# Reading a Nanobody Interface, Edit by Edit: A Cupin Domain-Containing Protein from Actinomycetota

Target, a cupin domain-containing protein from Actinomycetota: MSYAKKNLNDVEDSAVKFGLTESQEARFARSEIGAEQTGMNYLKVKPSRKEAFAHRHETAEEVYLVLAGSGRVKLDDDLVDLAPFDLVRVGPGITRRFEAGPDGLDVLVFGPHVDGDADVVSGFWD

Starting binder, a nanobody, with residues numbered in order along the chain: EVQLVESGGGLVQPGGSLRLSCTASGMISSINVMGWYRQAPGNQRELAATISFVGNTIYADSVKGRFTISRDKNTVYLQMNSLKPEDTAVYYCHLEEIKDPSGISDYWGQGTQVTVSS

This is the structural model for those sequences.
Amino acid sequence: MSYAKKNLNDVEDSAVKFGLTESQEARFARSEIGAEQTGMNYLKVKPSRKEAFAHRHETAEEVYLVLAGSGRVKLDDDLVDLAPFDLVRVGPGITRRFEAGPDGLDVLVFGPHVDGDADVVSGFWD
Amino acid sequence: EVQLVESGGGLVQPGGSLRLSCTASGMISSINVMGWYRQAPGNQRELAATISFVGNTIYADSVKGRFTISRDKNTVYLQMNSLKPEDTAVYYCHLEEIKDPSGISDYWGQGTQVTVSS
């Protein structure tokens, strides 16, 4: 029988090593609990800041659950307001970037694990 | 599928210099951190230096001021100056990348020996 448990607060904030701490924290859970098929991370965008980069997926869908705070997500040309417990499904090909309101924005994001599926998009919602 | 190819190791006298390089090939996320870890005989592998895709650098205290890390796209360089016998180790290139919600993946090179001895 195989299972694992870890508190997300004990997961390393990857924003530190990647140099993104001015805008966010990011805690990637998959490898920390040995998940093979499910990707998951906890994204915390700091008050009034934008997520450090926009991205899109070639094949994977992502689902976002707002855990706390407020803000917006830009999805291609659309701006969508966010409140706690909102769910947002984002299909492949849609460029996305989050912006936090004055109290910050906490989002849990998950989807299938697909190697090499994401691209960073420059110049999106600068 | 990601491959890391290191070069530049060798034998050098104390006070000398070496320059390591590592080129990553394969399908690599643009969101990544590259660098070197080193392992001396009888010791655990330890961080030497890293540089992120935005240019953020981290150095171990033991190498600050003597080692300089830099990168050009998927090739990372470690300039090692004022080398000491304590720097003798196998230096492993390391890449960490953020893949979407699947998390961080990491990859290791085969290692290159650096020996500082008179």
């Amino acid at each position: 029988m195989s299972y694992a448990k870890k508190n997300l607060n004990d997961v390393e904030d990857s924003a530190v090593k990647f140099g993104l701490t001015e805008s966010q924290e990011a805690r990637f859970a998959r490898s920390e609990i040995g998940a093979e098929q499910t990707g998951m991370n906890y994204l915390k965008v700091k008050p009034s800041r934008k997520e450090a980069f926009a991205h899109r997926h070639e094949t994977a869908e992502e689902v976002y659950l707002v855990l706390a705070g407020s803000g917006r997500v830009k999805l291609d040309d659309d701006l969508v307001d966010l409140a706690p417990f909102d769910l947002v499904r984002v299909g492949p090909g849609i460029t996305r970037r989050f912006e936090a309101g004055p109290d910050g924005l906490d989002v849990l994001v998950f989807g299938p694990h697909v190697d090499g599926d994401a691209d960073v998009v420059s110049g999106f919602w600068d | 599928e990601v491959q890391l190819v290191e070069s530049g190791g060798g034998l050098v006298q104390p006070g000398g210099s070496l320059r390591l390089s590592c080129t990553a090939s394969g399908m690599i996320s643009s969101i990544n951190v590259m660098g070197w870890y080193r392992q001396a005989p009888g010791n655990q592998r330890e961080l030497a230096a890293t540089i992120s895709f935005v240019g953020n650098t981290i150095y171990a205290d033991s190498v600050k001021g003597r080692f300089t890390i830099s990168r050009d796209k998927n090739t990372v360089y470690l300039q090692m100056n004022s080398l000491k016998p304590e720097d003798t180790a196998v230096y492993y290139c390391h890449l960490e990348e953020i893949k979407d919600p699947s998390g961080i993946s990491d990859y290791w090179g085969q290692g290159t020996q650096v020996t500082v001895s008179s």

Nobody has made or tested any binder described here; the structures and the effects on binding are all computed predictions.

## 1. V33G + F53Y + E97R + I104V

The first design edits all three binding loops of the starting nanobody: V33G in CDR1, F53Y in CDR2, and E97R and I104V in CDR3. How does the set fare?

Result: A large predicted loss, so the starting design remains the running best. There, the binder's V33 packs against the target's K17 and F18, its F53 against the target's F18 and F53, and its I104 against the target's F28, while E97 has no steady partner. The model finds no reliable placement for the edited binder, so its new contacts can't be read. V33G removes a greasy side chain beside F18, which may hurt, but four edits arrive together and none can be singled out.

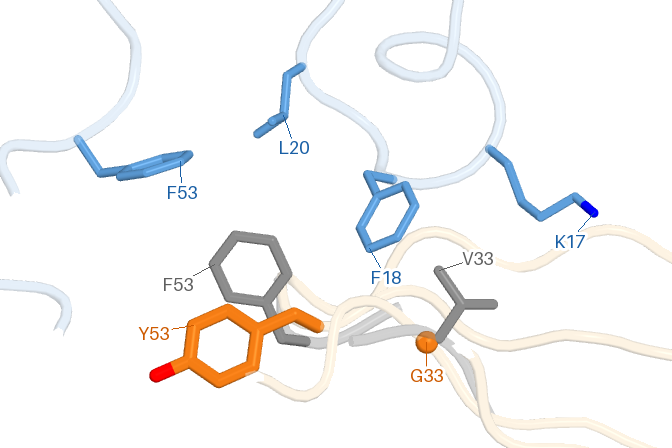
Close-up of F53Y and V33G laid onto the earlier design's pose, with old side chains gray, new ones orange, and the target's K17, F18, L20 and F53 blue. Only one of the repeated predictions is pictured each time, with dashes for its possible hydrogen bonds; the discussion ignores those that don't recur across predictions.

## 2. I31L

I31 sits in CDR1. What happens when I31L swaps one greasy side chain for another of the same size?

Result: This edit is predicted to be harmless, with no real change in binding, and the running best stays in place. I31 packs on the target's F18, F53 and V120; L31 keeps F53 and V120 but loses F18. The likely reason for the small effect is that leucine is as bulky and water-avoiding as isoleucine, so the pocket is still filled.

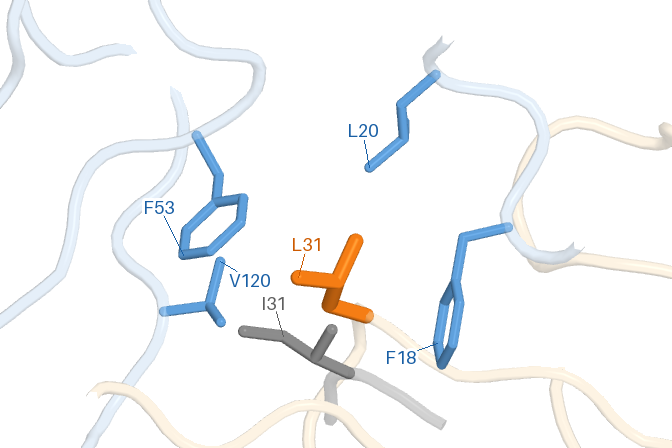
Close-up of I31L with the target's F18, L20, F53 and V120.

## 3. V33F + F53Y + D100N + I104G

This design puts a larger ring at position 33 with V33F, repeats F53Y in CDR2, and adds D100N and I104G in CDR3. Does the combination help?

Result: The set is predicted to destabilize the complex badly, and the running best is unchanged. D100 lies near the target's E62, a like charge that D100N would remove, while I104G strips away the side chain that packs on the target's F28. Again no dependable pose emerges, so the contacts can't explain the loss. Losing the greasy contact at 104 is a plausible contributor, but the edits aren't separated.

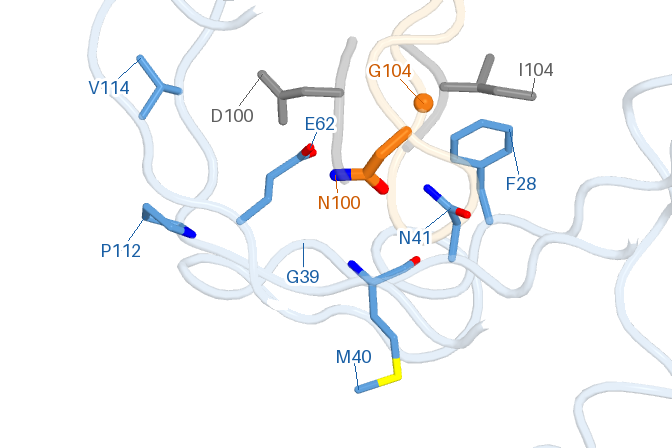
Close-up of D100N and I104G laid onto the earlier design's pose, with the target's F28, G39, M40, N41, E62, P112 and V114.

## 4. I31Y + D100Q

I31Y places an aromatic ring in CDR1, and D100Q replaces a charged CDR3 side chain with a neutral one. What do they do together?

Result: Predicted binding is about level with the running best, which is kept. Y31 still packs on the target's F53 and V120. Q100 no longer sets a negative charge near E62, and it gains packing on F28 and H55 plus hydrogen bonds to N41 and H57. Elsewhere, the binder's K99 loses its salt bridge with the target's D115, and S102 loses a backbone hydrogen bond to R30. Gains and losses may roughly cancel.

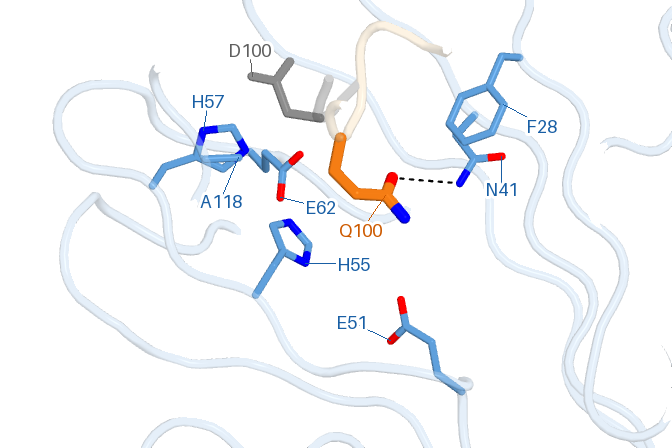
Close-up of D100Q with the target's F28, N41, E51, H55, H57, E62 and A118.

## 5. S102I

S102 is a small polar residue in CDR3. What does a greasy side chain do there, with S102I as the only edit?

Result: A predicted gain, and this design becomes the running best. S102 had hydrogen bonds to the target's R30 and H113. The binder shifts its pose, and I102 now packs on G39, M40, V109 and G111. The binder's P101 also gains a backbone hydrogen bond to N41, and I98 reaches the target's F53, although K99 gives up its salt bridge with D115. The gain probably reflects a greasy side chain meeting a largely nonpolar patch.

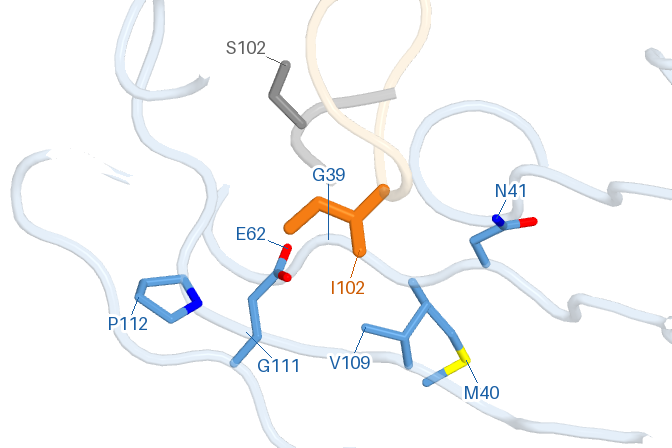
Close-up of S102I, the old binder laid onto the new pose, with the target's G39, M40, N41, E62, V109, G111 and P112.

## 6. S30P + K99T + D100S + I104L

One edit falls in CDR1, S30P, and three in CDR3: K99T, D100S and I104L. Where does this set leave the complex?

Result: It is predicted to bind better, and it is carried forward as the running best. D100 had a hydrogen bond to the target's H57 but sat near the like-charged E62; S100 is neutral and packs on H55. L104 keeps F28 and adds F18. P30 and T99 have only marginal contacts. Relief of the charge clash may help, but the four edits share the credit.

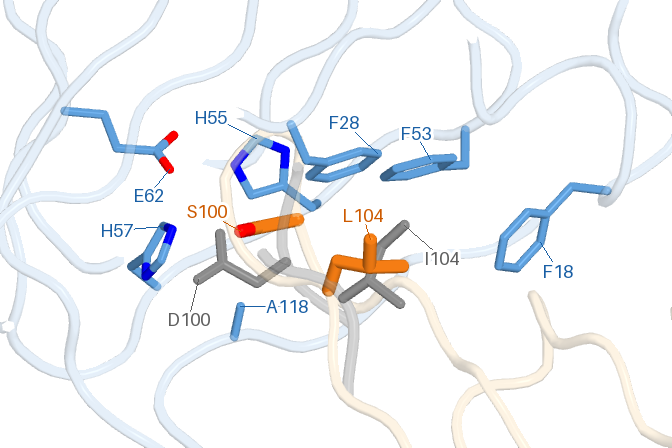
Close-up of D100S and I104L with the target's F18, F28, F53, H55, H57, E62 and A118.

## 7. S52M + N56L

S52 and N56 are polar neighbors in CDR2. Can S52M and N56L trade that polarity for grease?

Result: A large predicted loss; the running best stands. The side chain of S52 hydrogen-bonds to the backbone of the target's F18, and that of N56 to the backbone of V16. Both bonds vanish. M52 packs on K17 instead, L56 finds no steady partner, and the binder's V33 and I58 lose their packing on K17. Greasy side chains can't replace those hydrogen bonds, a likely cause, though this pair doesn't say which edit matters more.

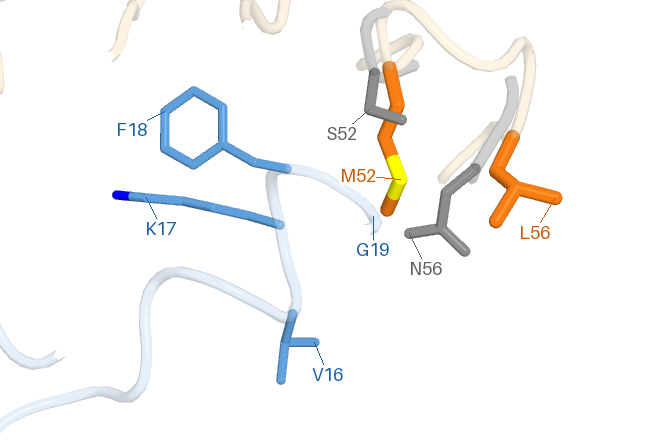
Close-up of S52M and N56L with the target's V16, K17, F18 and G19.

## 8. S52L

What if only position 52 changes, with S52L, and N56 is left alone?

Result: This single edit is predicted to be very harmful, and the running best is retained. L52 packs on the target's K17 but loses the hydrogen bond to the backbone of F18. The unedited N56 also loses its bond to the backbone of V16 and its packing on G19. The inference is that a bulky, nonpolar side chain at 52 both forfeits its own bond and disturbs its neighbor's.

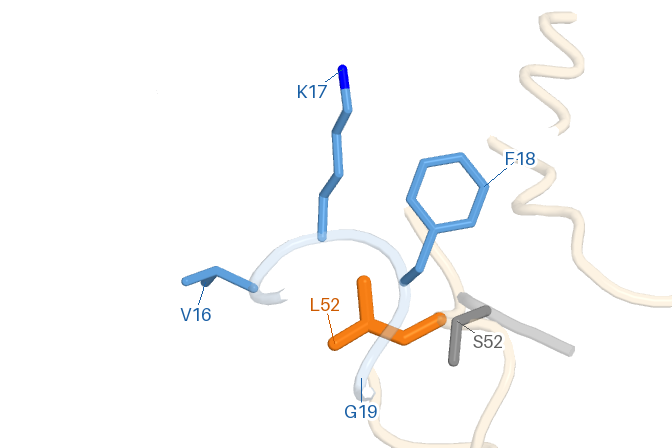
Close-up of S52L with the target's V16, K17, F18 and G19.

## 9. I31V

Back in CDR1, I31V trims the side chain slightly. Does the smaller residue still serve?

Result: No meaningful change is predicted, so the running best keeps I31. V31 packs on the same three target residues: F18, F53 and V120. Valine is a little smaller but just as nonpolar, which probably explains why so little changes.

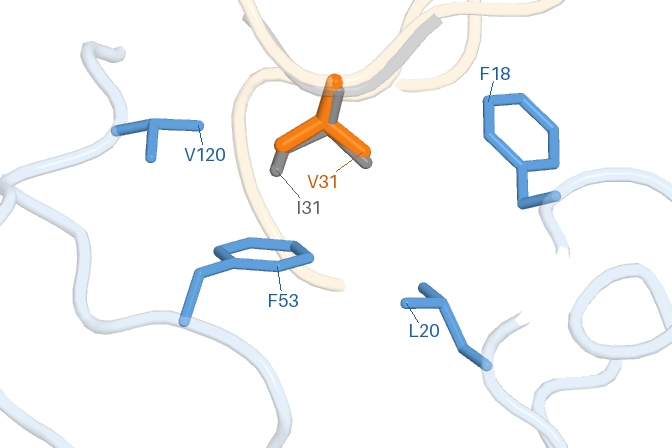
Close-up of I31V with the target's F18, L20, F53 and V120.

## 10. I102W

I102 packs into a greasy patch. Does I102W, with a much larger aromatic side chain, use that patch better?

Result: The edit is predicted to bind worse, and the running best remains. W102 keeps all the target contacts of I102 and adds H57 and F110. Yet the binder's E96 loses its packing on F18, and S100 loses H55. The extra bulk may push neighboring residues out of place, so more contact at one position need not mean a better complex.

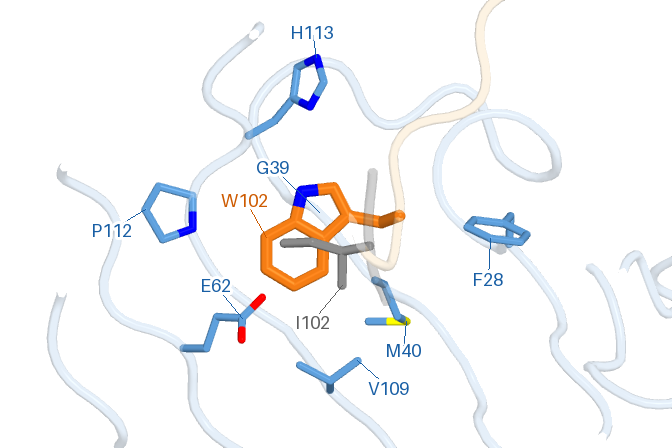
Close-up of I102W with the target's F28, G39, M40, E62, V109, P112 and H113.

## 11. E96P

E96 carries a negative charge in CDR3. What follows when E96P removes it?

Result: A predicted loss, with no change to the running best. E96 forms a salt bridge with the target's K17 and packs on F18. P96 still touches both residues, but it has no charge to pair with the lysine. The lost charge pairing is the simplest explanation.

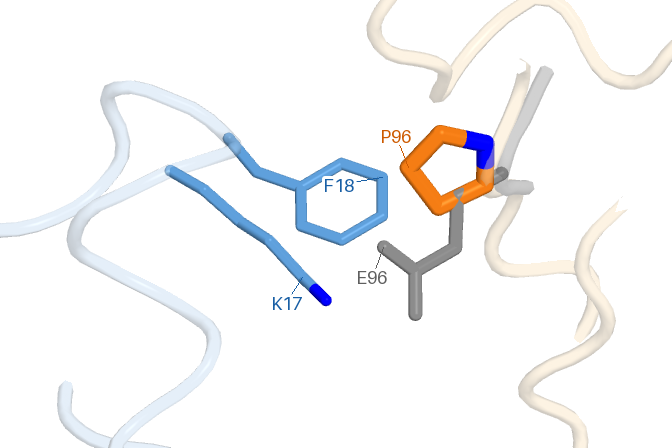
Close-up of E96P with the target's K17 and F18.

## 12. S52R

Position 52 has been tried with greasy side chains. How does a long, positively charged one, S52R, behave?

Result: It is predicted to destabilize the complex, though less severely than S52L, and the running best holds. R52 packs on the target's K17, F18 and G19, but the hydrogen bond to the backbone of F18 is gone, as is N56's bond to the backbone of V16. Placing a positive charge beside K17 may add repulsion.

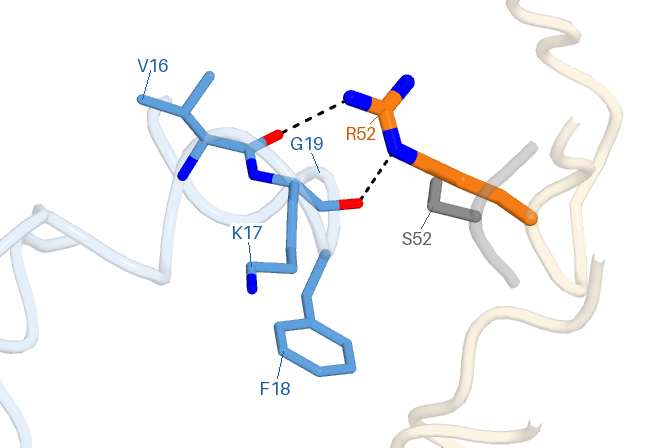
Close-up of S52R with the target's V16, K17, F18 and G19.

## 13. N32S + P101A

N32S makes a small polar swap in CDR1, and P101A replaces a CDR3 proline with alanine. What is their joint effect?

Result: A predicted gain, and the pair becomes the running best. At 101, the backbone hydrogen bond to the target's N41 stays and a second forms to H55; packing on V109 remains, and Y64 replaces H55 as a packing partner. Residue 32 makes only slight contact with F18 before and after. The added backbone bond may explain the gain, but the edits were not tested apart.

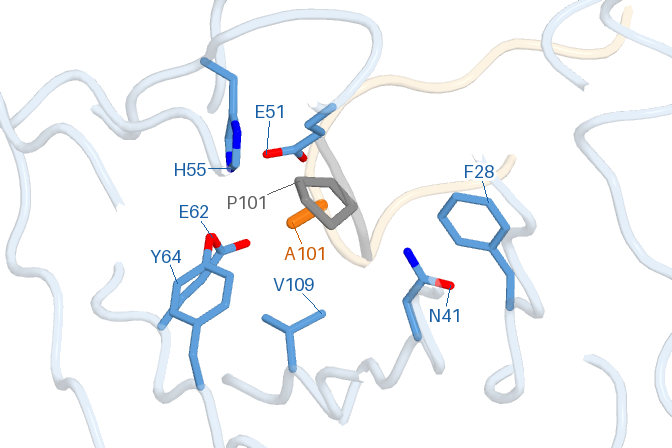
Close-up of P101A with the target's F28, N41, E51, H55, E62, Y64 and V109.

## 14. G103I

G103 has no side chain to offer. What does G103I bring to this part of CDR3?

Result: The edit is predicted to stabilize the complex, and it joins the running best. G103 came only marginally near the target's F28, whereas I103 packs on H57 and H113. Elsewhere in the binder, S100 gains a hydrogen bond to H57, T99 packs on A118, and P30 packs on V120. The added nonpolar surface is a reasonable explanation.

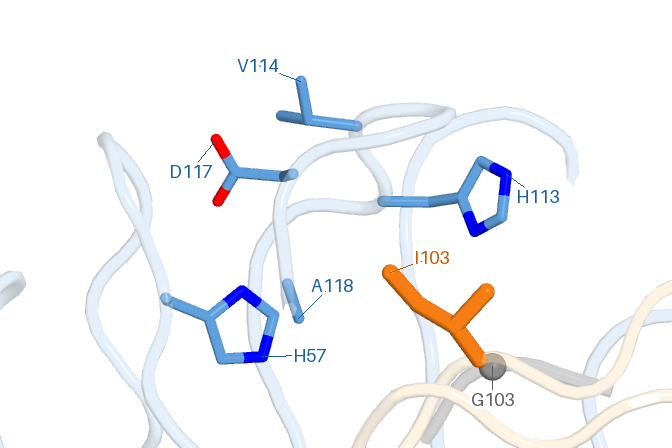
Close-up of G103I with the target's H57, H113, V114, D117 and A118.

## 15. S52Y + I103Y

Two tyrosines go in together, S52Y in CDR2 and I103Y in CDR3. Do they improve on the smaller residues?

Result: A large predicted loss, so the running best is unchanged. Y103 keeps the target's H57 and H113, adds V114, D117 and A118, and hydrogen-bonds to the backbone of P112 and V114. Y52, however, packs on K17 without the bond to the backbone of F18, and N56 again loses V16. The size of tyrosine at 52 is the likelier problem, given the earlier edits there, but I103Y was not tested alone.

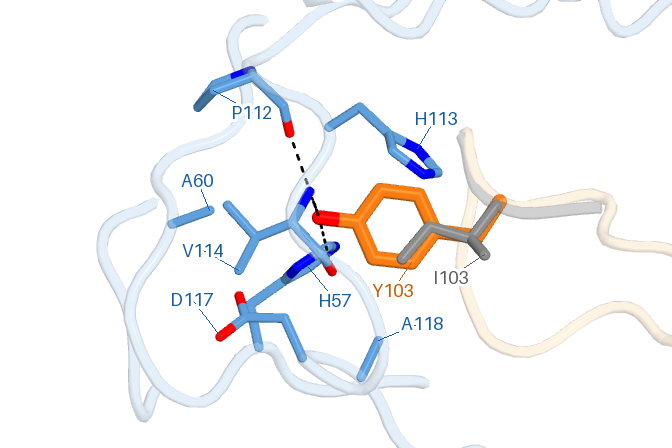
Close-up of I103Y with the target's H57, A60, P112, H113, V114, D117 and A118.

## The best design

The overall best is the design from section 14, with a large predicted gain over the start. It carries S30P, N32S, K99T, D100S, P101A, S102I, G103I and I104L.

Final binder: EVQLVESGGGLVQPGGSLRLSCTASGMISPISVMGWYRQAPGNQRELAATISFVGNTIYADSVKGRFTISRDKNTVYLQMNSLKPEDTAVYYCHLEEITSAIILSDYWGQGTQVTVSS

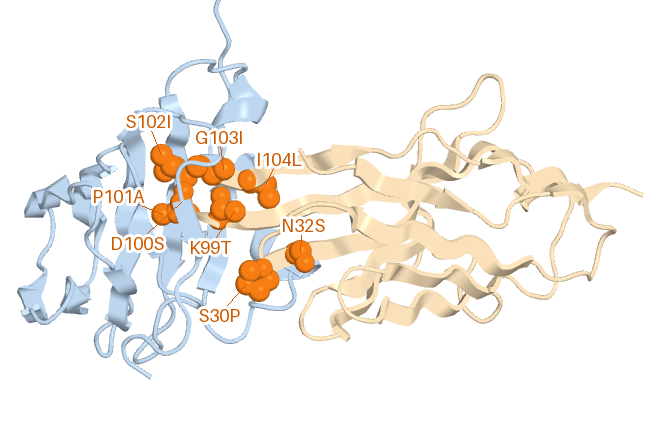
The whole final complex, with the target pale blue, the binder pale orange, and the side chains that differ from the start as orange spheres.

## What this target wants from a binder

The predictions favor a small polar residue at 52. Serine's side chain bonds to the backbone of the target's F18, and all four replacements tried (M, L, R and Y) lose that bond and are predicted to bind worse, two of them alongside another edit. N56 bonds to the backbone of V16 and looks worth keeping, though it was edited only together with S52.

Position 96 favors a negative charge to pair with the target's K17. Position 31 needs a nonpolar side chain against F18, F53 and V120, and tolerates leucine or valine; tyrosine was also neutral, but only alongside D100Q.

In CDR3, position 102 favors a mid-sized greasy residue: isoleucine is predicted to beat both serine and tryptophan. Isoleucine also beats glycine at 103, while tyrosine there remains unresolved. Serine at 100, alanine at 101 and leucine at 104 belong to gaining sets, so their separate shares are unknown. V33 packs on K17 and F18, but was changed only within larger losing sets.

What to avoid is bulk or grease at 52, loss of the charge at 96, and oversized side chains at 102. A negative charge near the target's E62 also looks unhelpful, though no edit tested that alone.